Interviewer: The target is ribonuclease H from Dendryphion nanum: MVYTMVIKVDGGCRETYPYPTNQRAELAAIIIALEQALQKYDSLETSPYMDMTAMSDSKYAIQCMANWIYMWSQNGWVNAARYQVANQDLIKRTSDLDNELKRRGTVTYE

The starting antibody Fv, with heavy (HC) and light (LC) chains each numbered sequentially, is: VH: QVQLVQSGAEVRKPGASVKVSCKASGDIFDRFIYSWVRQAPGQGLEWMGSIDPYYGKTAYAQKFQGRVTITADESTSTAYMELSSLRSEDTAIYYCARSKPMAPYFRSWGKGTLVTVSS VL: DIQMTQSPSTLSASIGDRVTITCRASEGISDYLAWYQQKPGKAPKLLIYKASNLRSGAPSRFSGSGSGTDFTLTISSLQPDDFATYYCQQYYSEPTTFGGGTKLEIK

Modelled complex:
């Protein structure tokens, strides 16, 4: 049995992390959505295969999850100019949540 | 239906070791964390440690560090707890319990294994 | 380690009573608290997780509340099946720790 979940990310995220910018607000919204998805799945009595879609209108957050986060996790979180990746605290948290969700099944960001 | 089936009661002398098994069924083994919790006669619950079979990662309570070893066998869906250098105060019921990752409260418990340490 | 203090250690009550059991953490644990029921000779059973979420299939007369350091388990109308020992558990930080238990006895 497949447990299907569609989570709509609310771009109006707030105070979970210090020094909010538009990009930080978008990442915080993803984090909250992923935490809620984990809590909802983990409330199940069993561990069915999860098919999850996270829907976000944030191009920045989607690109971080789909394209950049893997590369940064392999190179020690530095950009091409050898400086630390911006918003690293939020992106690392997002990566941890993504890994835990993918342990439970498929996660797609749209 | 999720079940955790534990091995039978054990009697040991002080200084010996004991290894208790916990066979899981009814779900995918490495989607859970397996913990060991003991309860001495008339006493409360005491967490000893855990294993995450997906990453092969263990954690131990400081009190048991160096005496307890927790392992898992994916092919048999079985978690193990070994306690060495046994003392009379290790007489207790030893429960295996399981939780989902990042949600370490225990939805399923084995029936417990009585370990008696007597001279 | 976070110490969990339960009170009372023993509570006598009659069928139909409203019963409240408390659990206090030595430092803030947000709402990462679970409650268990244990009957003699049996394993603990999860009743409540995340301070207030009733486990599916648990009787609706059980409820939990609290956040931070102070938590309560409430039984709205005590039934014969509810005479047991109750434990709280914090799972905010490792090592996870349990309260000392509250034995609920028939009056």
């Amino acid at each position: 049995m497949v447990y299907t979940m569609v989570i709509k990310v609310d771009g109006g995220c707030r105070e979970t992390y210090p020094y909010p910018t538009n990009q930080r607000a978008e990442l915080a919204a993803i984090i909250i959505a992923l935490e809620q998805a984990l809590q909802k799945y983990d409330s199940l009595e069993t561990s069915p295969y999860m098919d999850m879609t996270a829907m976000s209108d944030s191009k920045y957050a989607i690109q971080c999850m789909a394209n950049w986060i893997y590369m940064w996790s392999q190179n020690g979180w530095v950009n091409a100019a050898r400086y630390q990746v911006a918003n690293q605290d939020l992106i690392k948290r997002t990566s941890d949540l993504d890994n835990e969700l993918k342990r439970r099944g498929t996660v797609t960001y749209e | 239906q999720v079940q955790l089936v534990q091995s039978g009661a054990e009697v040991r002398k002080p200084g010996a070791s004991v290894k208790v098994s916990c066979k899981a069924s009814g779900d995918i083994f490495d989607r859970f964390i397996y913990s060991w919790v003991r309860q001495a006669p008339g006493q409360g619950l005491e967490w000893m440690g855990s294993i995450d079979p997906y990453y092969g990662k263990t954690a131990y309570a400081q009190k048991f560090q160096g005496r307890v070893t927790i392992t898992a066998d994916e092919s048999t869906s079985t978690a193990y707890m070994e306690l060495s250098s046994l003392r009379s105060e290790d007489t207790a019921i030893y429960y295996c319990a399981r939780s989902k990752p990042m949600a370490p409260y225990f939805r399923s418990w084995g029936k417990g294994t009585l370990v008696t340490v007597s001279s | 380690d976070i110490q969990m203090t339960q009170s009372p250690s023993t509570l006598s009550a009659s069928i139909g009573d409203r019963v409240t059991i408390t659990c206090r953490a030595s430092e803030g644990i947000s709402d990462y608290l679970a409650w268990y029921q244990q009957k003699p000779g049996k394993a603990p059973k999860l009743l409540i997780y995340k301070a207030s979420n009733l486990r599916s299939g648990a009787p609706s007369r059980f409820s939990g509340s609290g956040s931070g350091t102070d938590f309560t388990l409430t039984i709205s109308s005590l039934q014969p099946d509810d005479f047991a020992t109750y434990y709280c558990q914090q799972y905010y930080s490792e090592p996870t720790t349990f309260g000392g238990g509250t034995k609920l006895e028939i009056k």

Designer: All structures and binding effects here are computed predictions, not measurements.

Interviewer: What happens with HC R107K and LC Y49N?

Designer: HC Arg107 salt-bridges to target Glu45 and hydrogen-bonds to the backbone of target Asp42 and Ser43, while LC Tyr49 rests against that serine. The variant is a poorer predicted binder. It has no reliable pose, so I can only suspect that the replacements fail to preserve those contacts.

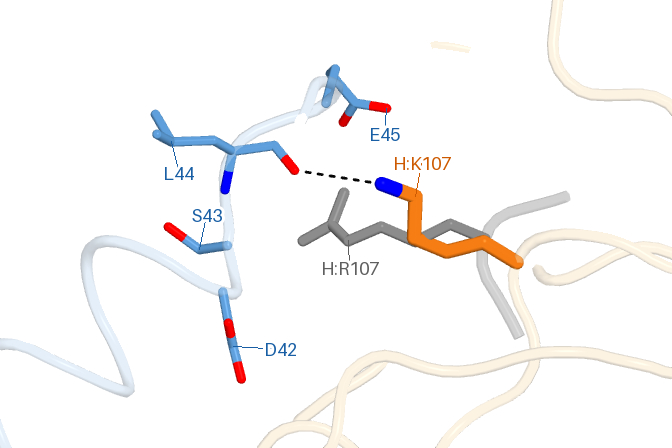
HC R107K near target Asp42, Ser43 and Glu45, with the old side chain gray, the new one orange and target residues blue. Here and below, any dashes link polar atoms that lie close in one sampled model; the text goes by what most predictions agree on, which may be fewer bonds.

Interviewer: And HC Y54W with HC P101Y, again from the start?

Designer: Both original residues touch target Arg103, and the proline also contacts target Arg104. This pair comes out ahead in the prediction and becomes the current lead. HC Trp54 stays on Arg103, while HC Tyr101 lies against target Leu38 and Glu100 and hydrogen-bonds to Arg93 and, through its backbone, Asp42. That wider reach may help, though neither mutation is tested alone.

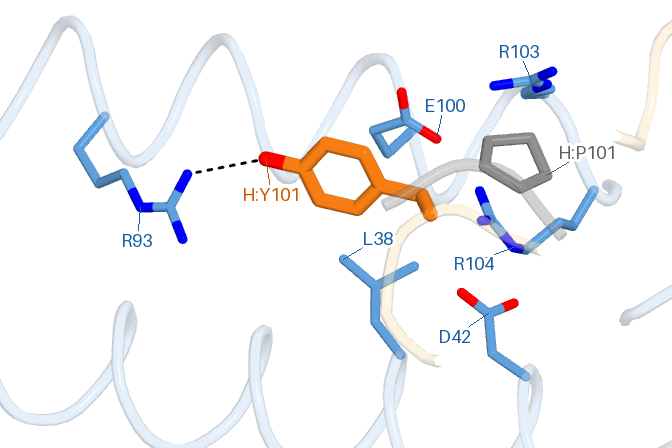
HC P101Y among target Leu38, Asp42, Arg93 and Glu100.

Interviewer: What about HC K100R and HC Y101K?

Designer: HC Lys100 touches target Asp42 and bonds to the backbone of Leu44 and Thr46; HC Tyr101 has the contacts just described. Predicted affinity is lower. The arginine keeps those backbone bonds and HC Lys101 salt-bridges to target Glu100, but perhaps this does not repay losing the ring against target Leu38.

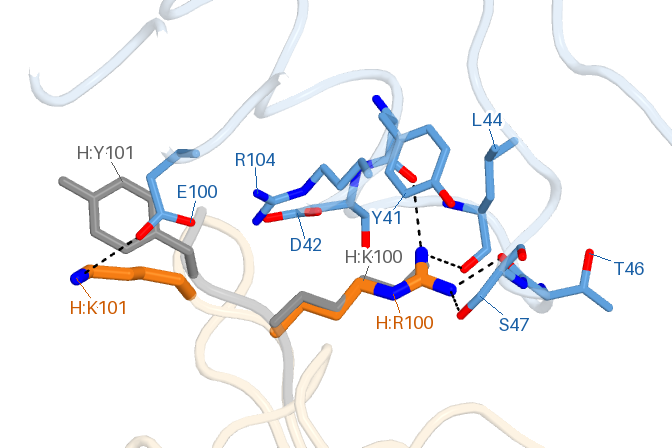
HC K100R and Y101K with target Asp42, Leu44, Thr46 and Glu100.

Interviewer: Suppose HC K100Y, Y101K and M102S come together?

Designer: Beside the two CDR-H3 residues just discussed, HC Met102 covers target Glu35, Leu38, Gln39 and Asp42. The combination is computed to be strongly unfavorable. HC Ser102 bonds to target Asp42 and Arg104, but the loop gives up Leu38, and HC Tyr100 lacks the lysine's backbone bonds. HC Arg107 also loses its salt bridge. Any of these losses could contribute.

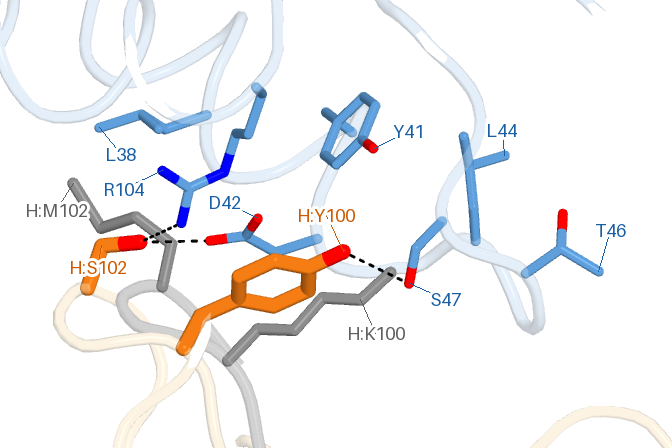
HC M102S and K100Y near target Leu38, Tyr41, Asp42 and Arg104.

Interviewer: How do HC W54E and M102Y fare?

Designer: The tryptophan leans on target Arg103, the methionine on the helix around target Leu38. The variant falls far behind in the prediction, with no dependable pose. Removing the aromatic face beside Arg103 is one possible cause.

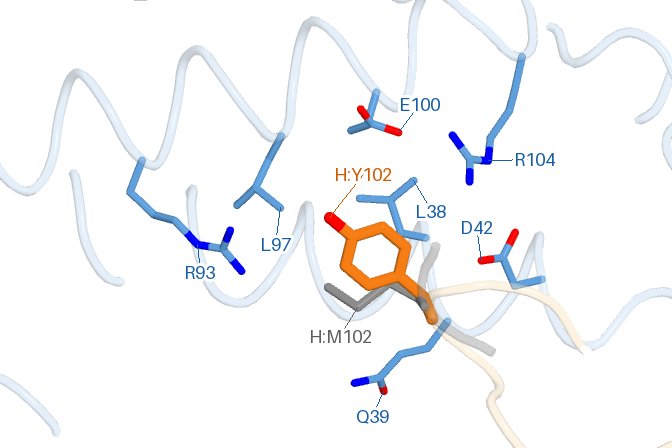
HC M102Y with target Leu38, Gln39, Asp42 and Leu97.

Interviewer: What of HC R31G, HC I33L and LC Y32K?

Designer: HC Arg31 bonds to the backbone of target Ser47 and Arg103. HC Ile33 only grazes Arg103, as LC Tyr32 does target Gln39. Predicted affinity is much lower. The placement is too uncertain to explain why, though glycine might loosen CDR-H1.

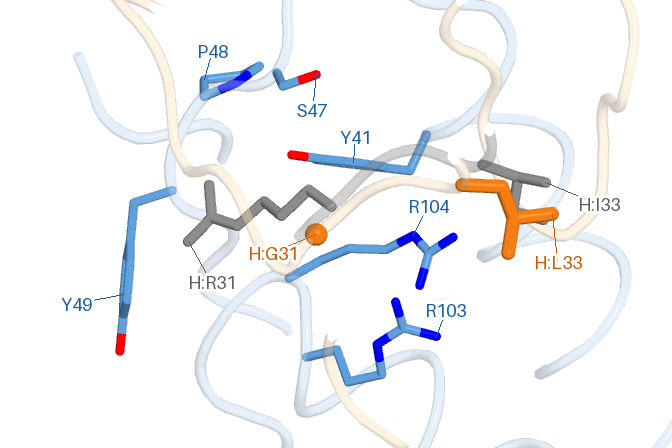
HC R31G and I33L near target Ser47, Arg103 and Arg104.

Interviewer: And HC W54Y, Y101K and M102Y together?

Designer: The tryptophan meets target Arg103, the tyrosine spans target Leu38 and Glu100, and the methionine covers the Leu38 helix. This is a better predicted binder and becomes the current lead. HC Tyr54 keeps the Arg103 contact, HC Lys101 salt-bridges to Glu100, and HC Tyr102 spreads across target Leu38, Gln39, Asp42, Leu97 and Glu100. LC Tyr32 gains a bond to Gln39, while HC Arg31 loses its bonds.

Both HC Y101K and M102Y also appear in losing variants, so context matters. Plausibly the ring at HC 102 takes over the hydrophobic packing, freeing HC 101 to pair charges.

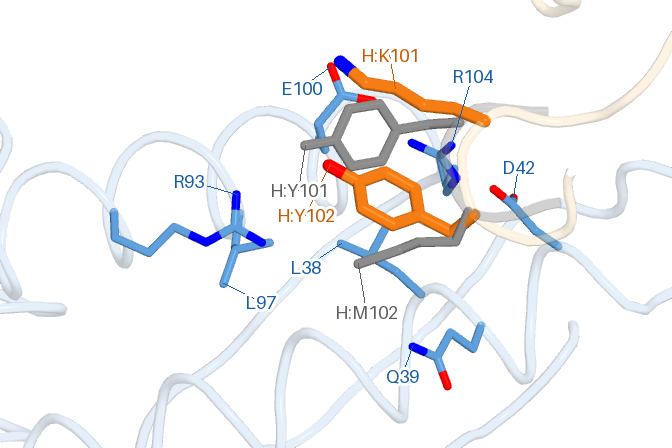
HC M102Y and Y101K among target Leu38, Asp42, Leu97 and Glu100.

Interviewer: From there, what do HC Y102M, HC Y105S and LC S56K do?

Designer: HC Tyr102 bridges the two target leucines, HC Tyr105 hydrogen-bonds to target Ser43, and LC Ser56 brushes target Glu45. The result is a far poorer predicted binder, lacking a trustworthy pose. Losing the bridging ring may matter, but its effect is not isolated.

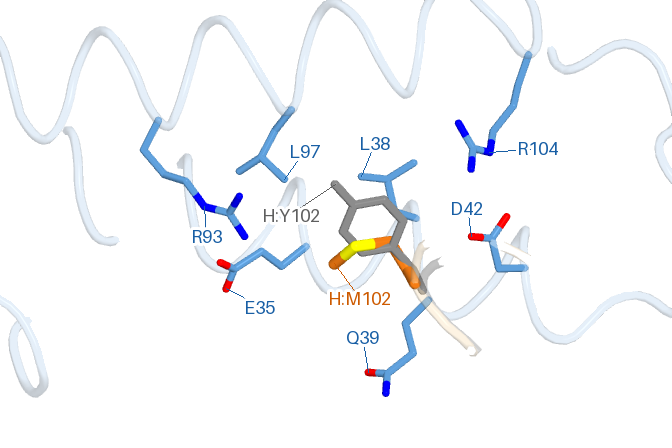
HC Y102M beside target Leu38, Gln39, Asp42 and Leu97.

Interviewer: How about HC F32N, HC A103S and LC R55K?

Designer: The phenylalanine skims target Ser47, the alanine touches target Asp42, and the arginine pairs with target Glu45. Predicted affinity is about the same, so the current lead stays. LC Lys55 keeps the salt bridge. HC Ser103 adds bonds to target Gln39 and Ser43, possibly offset by HC Lys100 losing its bonds to the target backbone.

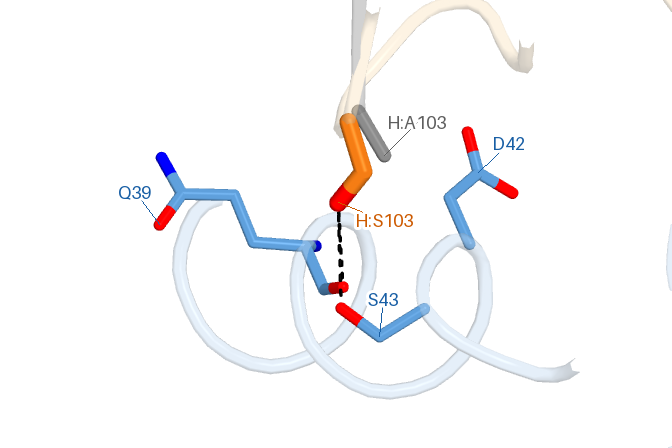
HC A103S with target Gln39, Asp42 and Ser43.

Interviewer: And HC K100R with LC E94L?

Designer: HC Lys100 holds the backbone of target Leu44 and Thr46; LC Glu94 has no lasting contact. The prediction hardly moves, and neither is kept. HC Arg100 trades those bonds for a salt bridge to target Asp42 and a bond to Ser47, but approaches the positive target Arg104, which may cancel any gain.

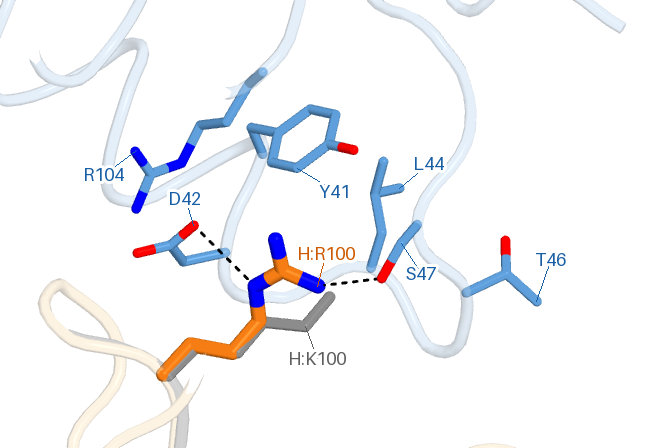
HC K100R near target Asp42, Ser47 and Arg104.

Interviewer: What follows from HC Y55R and Y102K?

Designer: HC Tyr55 touches and hydrogen-bonds to target Glu100, and HC Tyr102 covers target Leu38 and Leu97. The pair is computed to be highly unfavorable. No clear pose emerges, but a charged lysine seems a poor substitute for a ring over leucines.

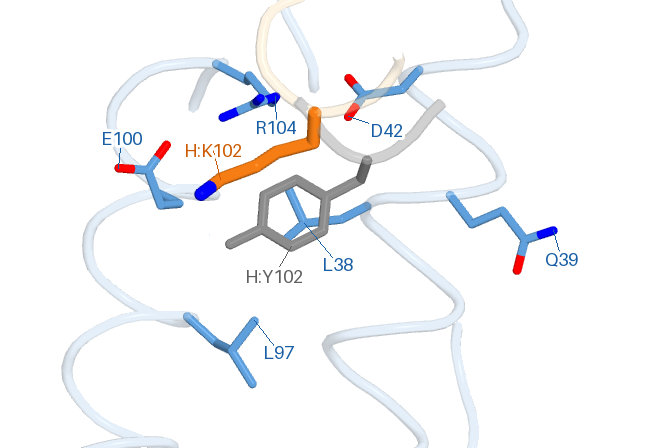
HC Y102K with target Leu38, Leu97 and Glu100.

Interviewer: What about HC R31E and Y55N?

Designer: HC Arg31 now only grazes target Ser47 and Arg103, while HC Tyr55 engages target Glu100. The variant comes out level in the prediction and is not adopted. HC Glu31 bonds to Ser47, and HC Asn55 makes no stable contact. Either the tyrosine is dispensable or the new bond compensates.

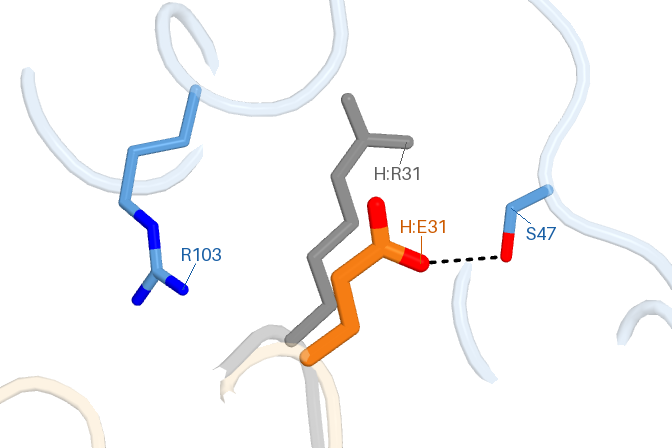
HC R31E near target Ser47 and Arg103.

Interviewer: Take HC Y102R, HC A103R and LC R55Y. What happens?

Designer: The old residues contact the target's leucine patch, Asp42 and Glu45, respectively. Predicted affinity is far lower, and the model settles on no convincing arrangement. Two long, charged side chains may fit badly at the center, despite the acidic target residues nearby.

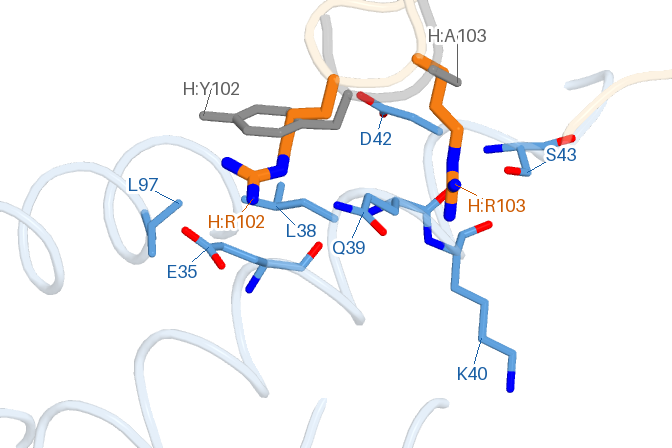
HC Y102R and A103R laid onto the earlier design's pose, near target Leu38, Asp42 and Leu97.

Interviewer: And HC D30R, LC Y32F and LC R55G?

Designer: HC Asp30 bonds through its backbone to target Arg103, LC Tyr32 bonds to target Gln39, and LC Arg55 pairs with target Glu45. This variant comes out behind in the prediction. The backbone bond survives, but both new LC residues lose contact, suggesting a cost to removing those polar groups together.

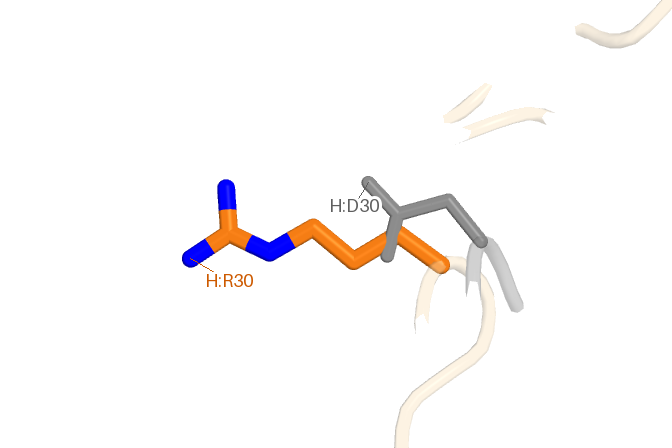
HC D30R, with no target residue close enough to draw.

Interviewer: How do HC Y55R and K101F compare?

Designer: Both old residues engage target Glu100, the lysine through a salt bridge. The variant is a much poorer predicted binder. HC Arg55 now pairs with Glu100 but sits near target Arg104, HC Phe101 scarcely reaches target Asp42, and HC Tyr102 loses target Leu97. Repulsion and disturbed packing are both plausible causes.

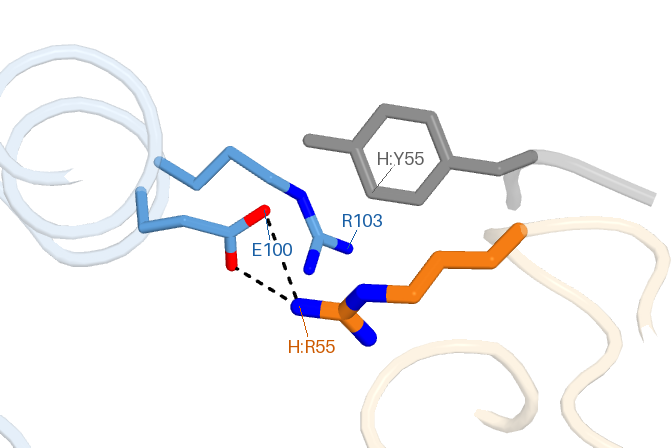
HC Y55R beside target Glu100 and Arg103.

Interviewer: What about HC Y105N, LC Y32Q and LC R55A?

Designer: The original residues bond to target Ser43, Gln39 and Glu45, respectively. Predicted affinity is essentially unchanged, and the current lead stands. The Ser43 bond and the LC salt bridge go, but LC Gln32 still bonds to Gln39, and LC Tyr49 and Ser56 pick up Glu45, which may compensate.

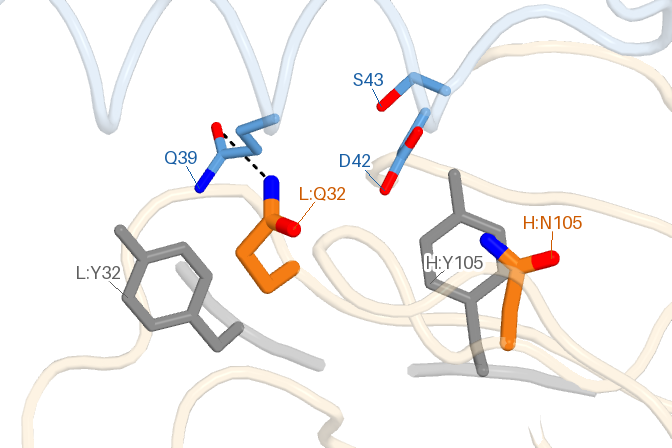
LC Y32Q and HC Y105N with target Gln39, Asp42 and Ser43.

Interviewer: Which design is best overall?

Designer: The one that differs from the start by HC P101K and M102Y, with HC 54 back to tyrosine. It is a far better predicted binder than the start, and its modeled interface is moderately confident: VH: QVQLVQSGAEVRKPGASVKVSCKASGDIFDRFIYSWVRQAPGQGLEWMGSIDPYYGKTAYAQKFQGRVTITADESTSTAYMELSSLRSEDTAIYYCARSKKYAPYFRSWGKGTLVTVSS VL: DIQMTQSPSTLSASIGDRVTITCRASEGISDYLAWYQQKPGKAPKLLIYKASNLRSGAPSRFSGSGSGTDFTLTISSLQPDDFATYYCQQYYSEPTTFGGGTKLEIK

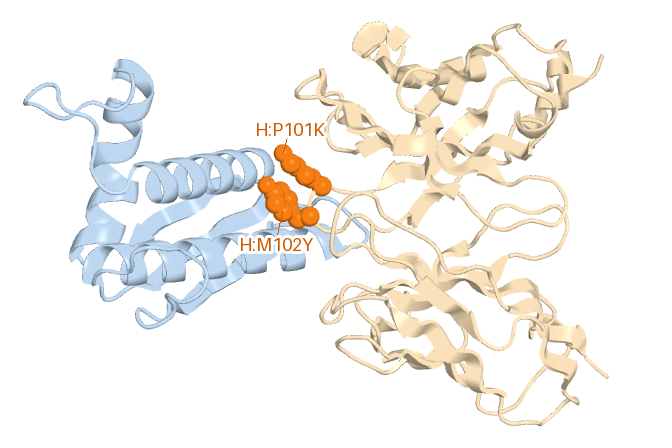
The whole final complex, target pale blue and binder pale orange, with side chains that differ from the start as orange spheres.

Interviewer: So what does this target want from a binder?

Designer: The predictions favor a CDR-H3 that spans the target's helices: tyrosine at HC 102 over target Leu38 and Leu97 and, alongside it, lysine at HC 101 for target Glu100. They also favor keeping a positive residue at HC 100 near target Asp42, a small one at HC 103, an aromatic at HC 54 against target Arg103, and HC Arg107 for target Glu45. At LC 32, tyrosine or glutamine can supply the hydrogen bond to target Gln39.

Combinations that put serine or a positive charge at HC 102, or arginine at HC 55, are computed to be strongly unfavorable, and extra hydrogen bonds at the rim need not raise predicted affinity. Because every variant carries several mutations, these single-position preferences remain inferences.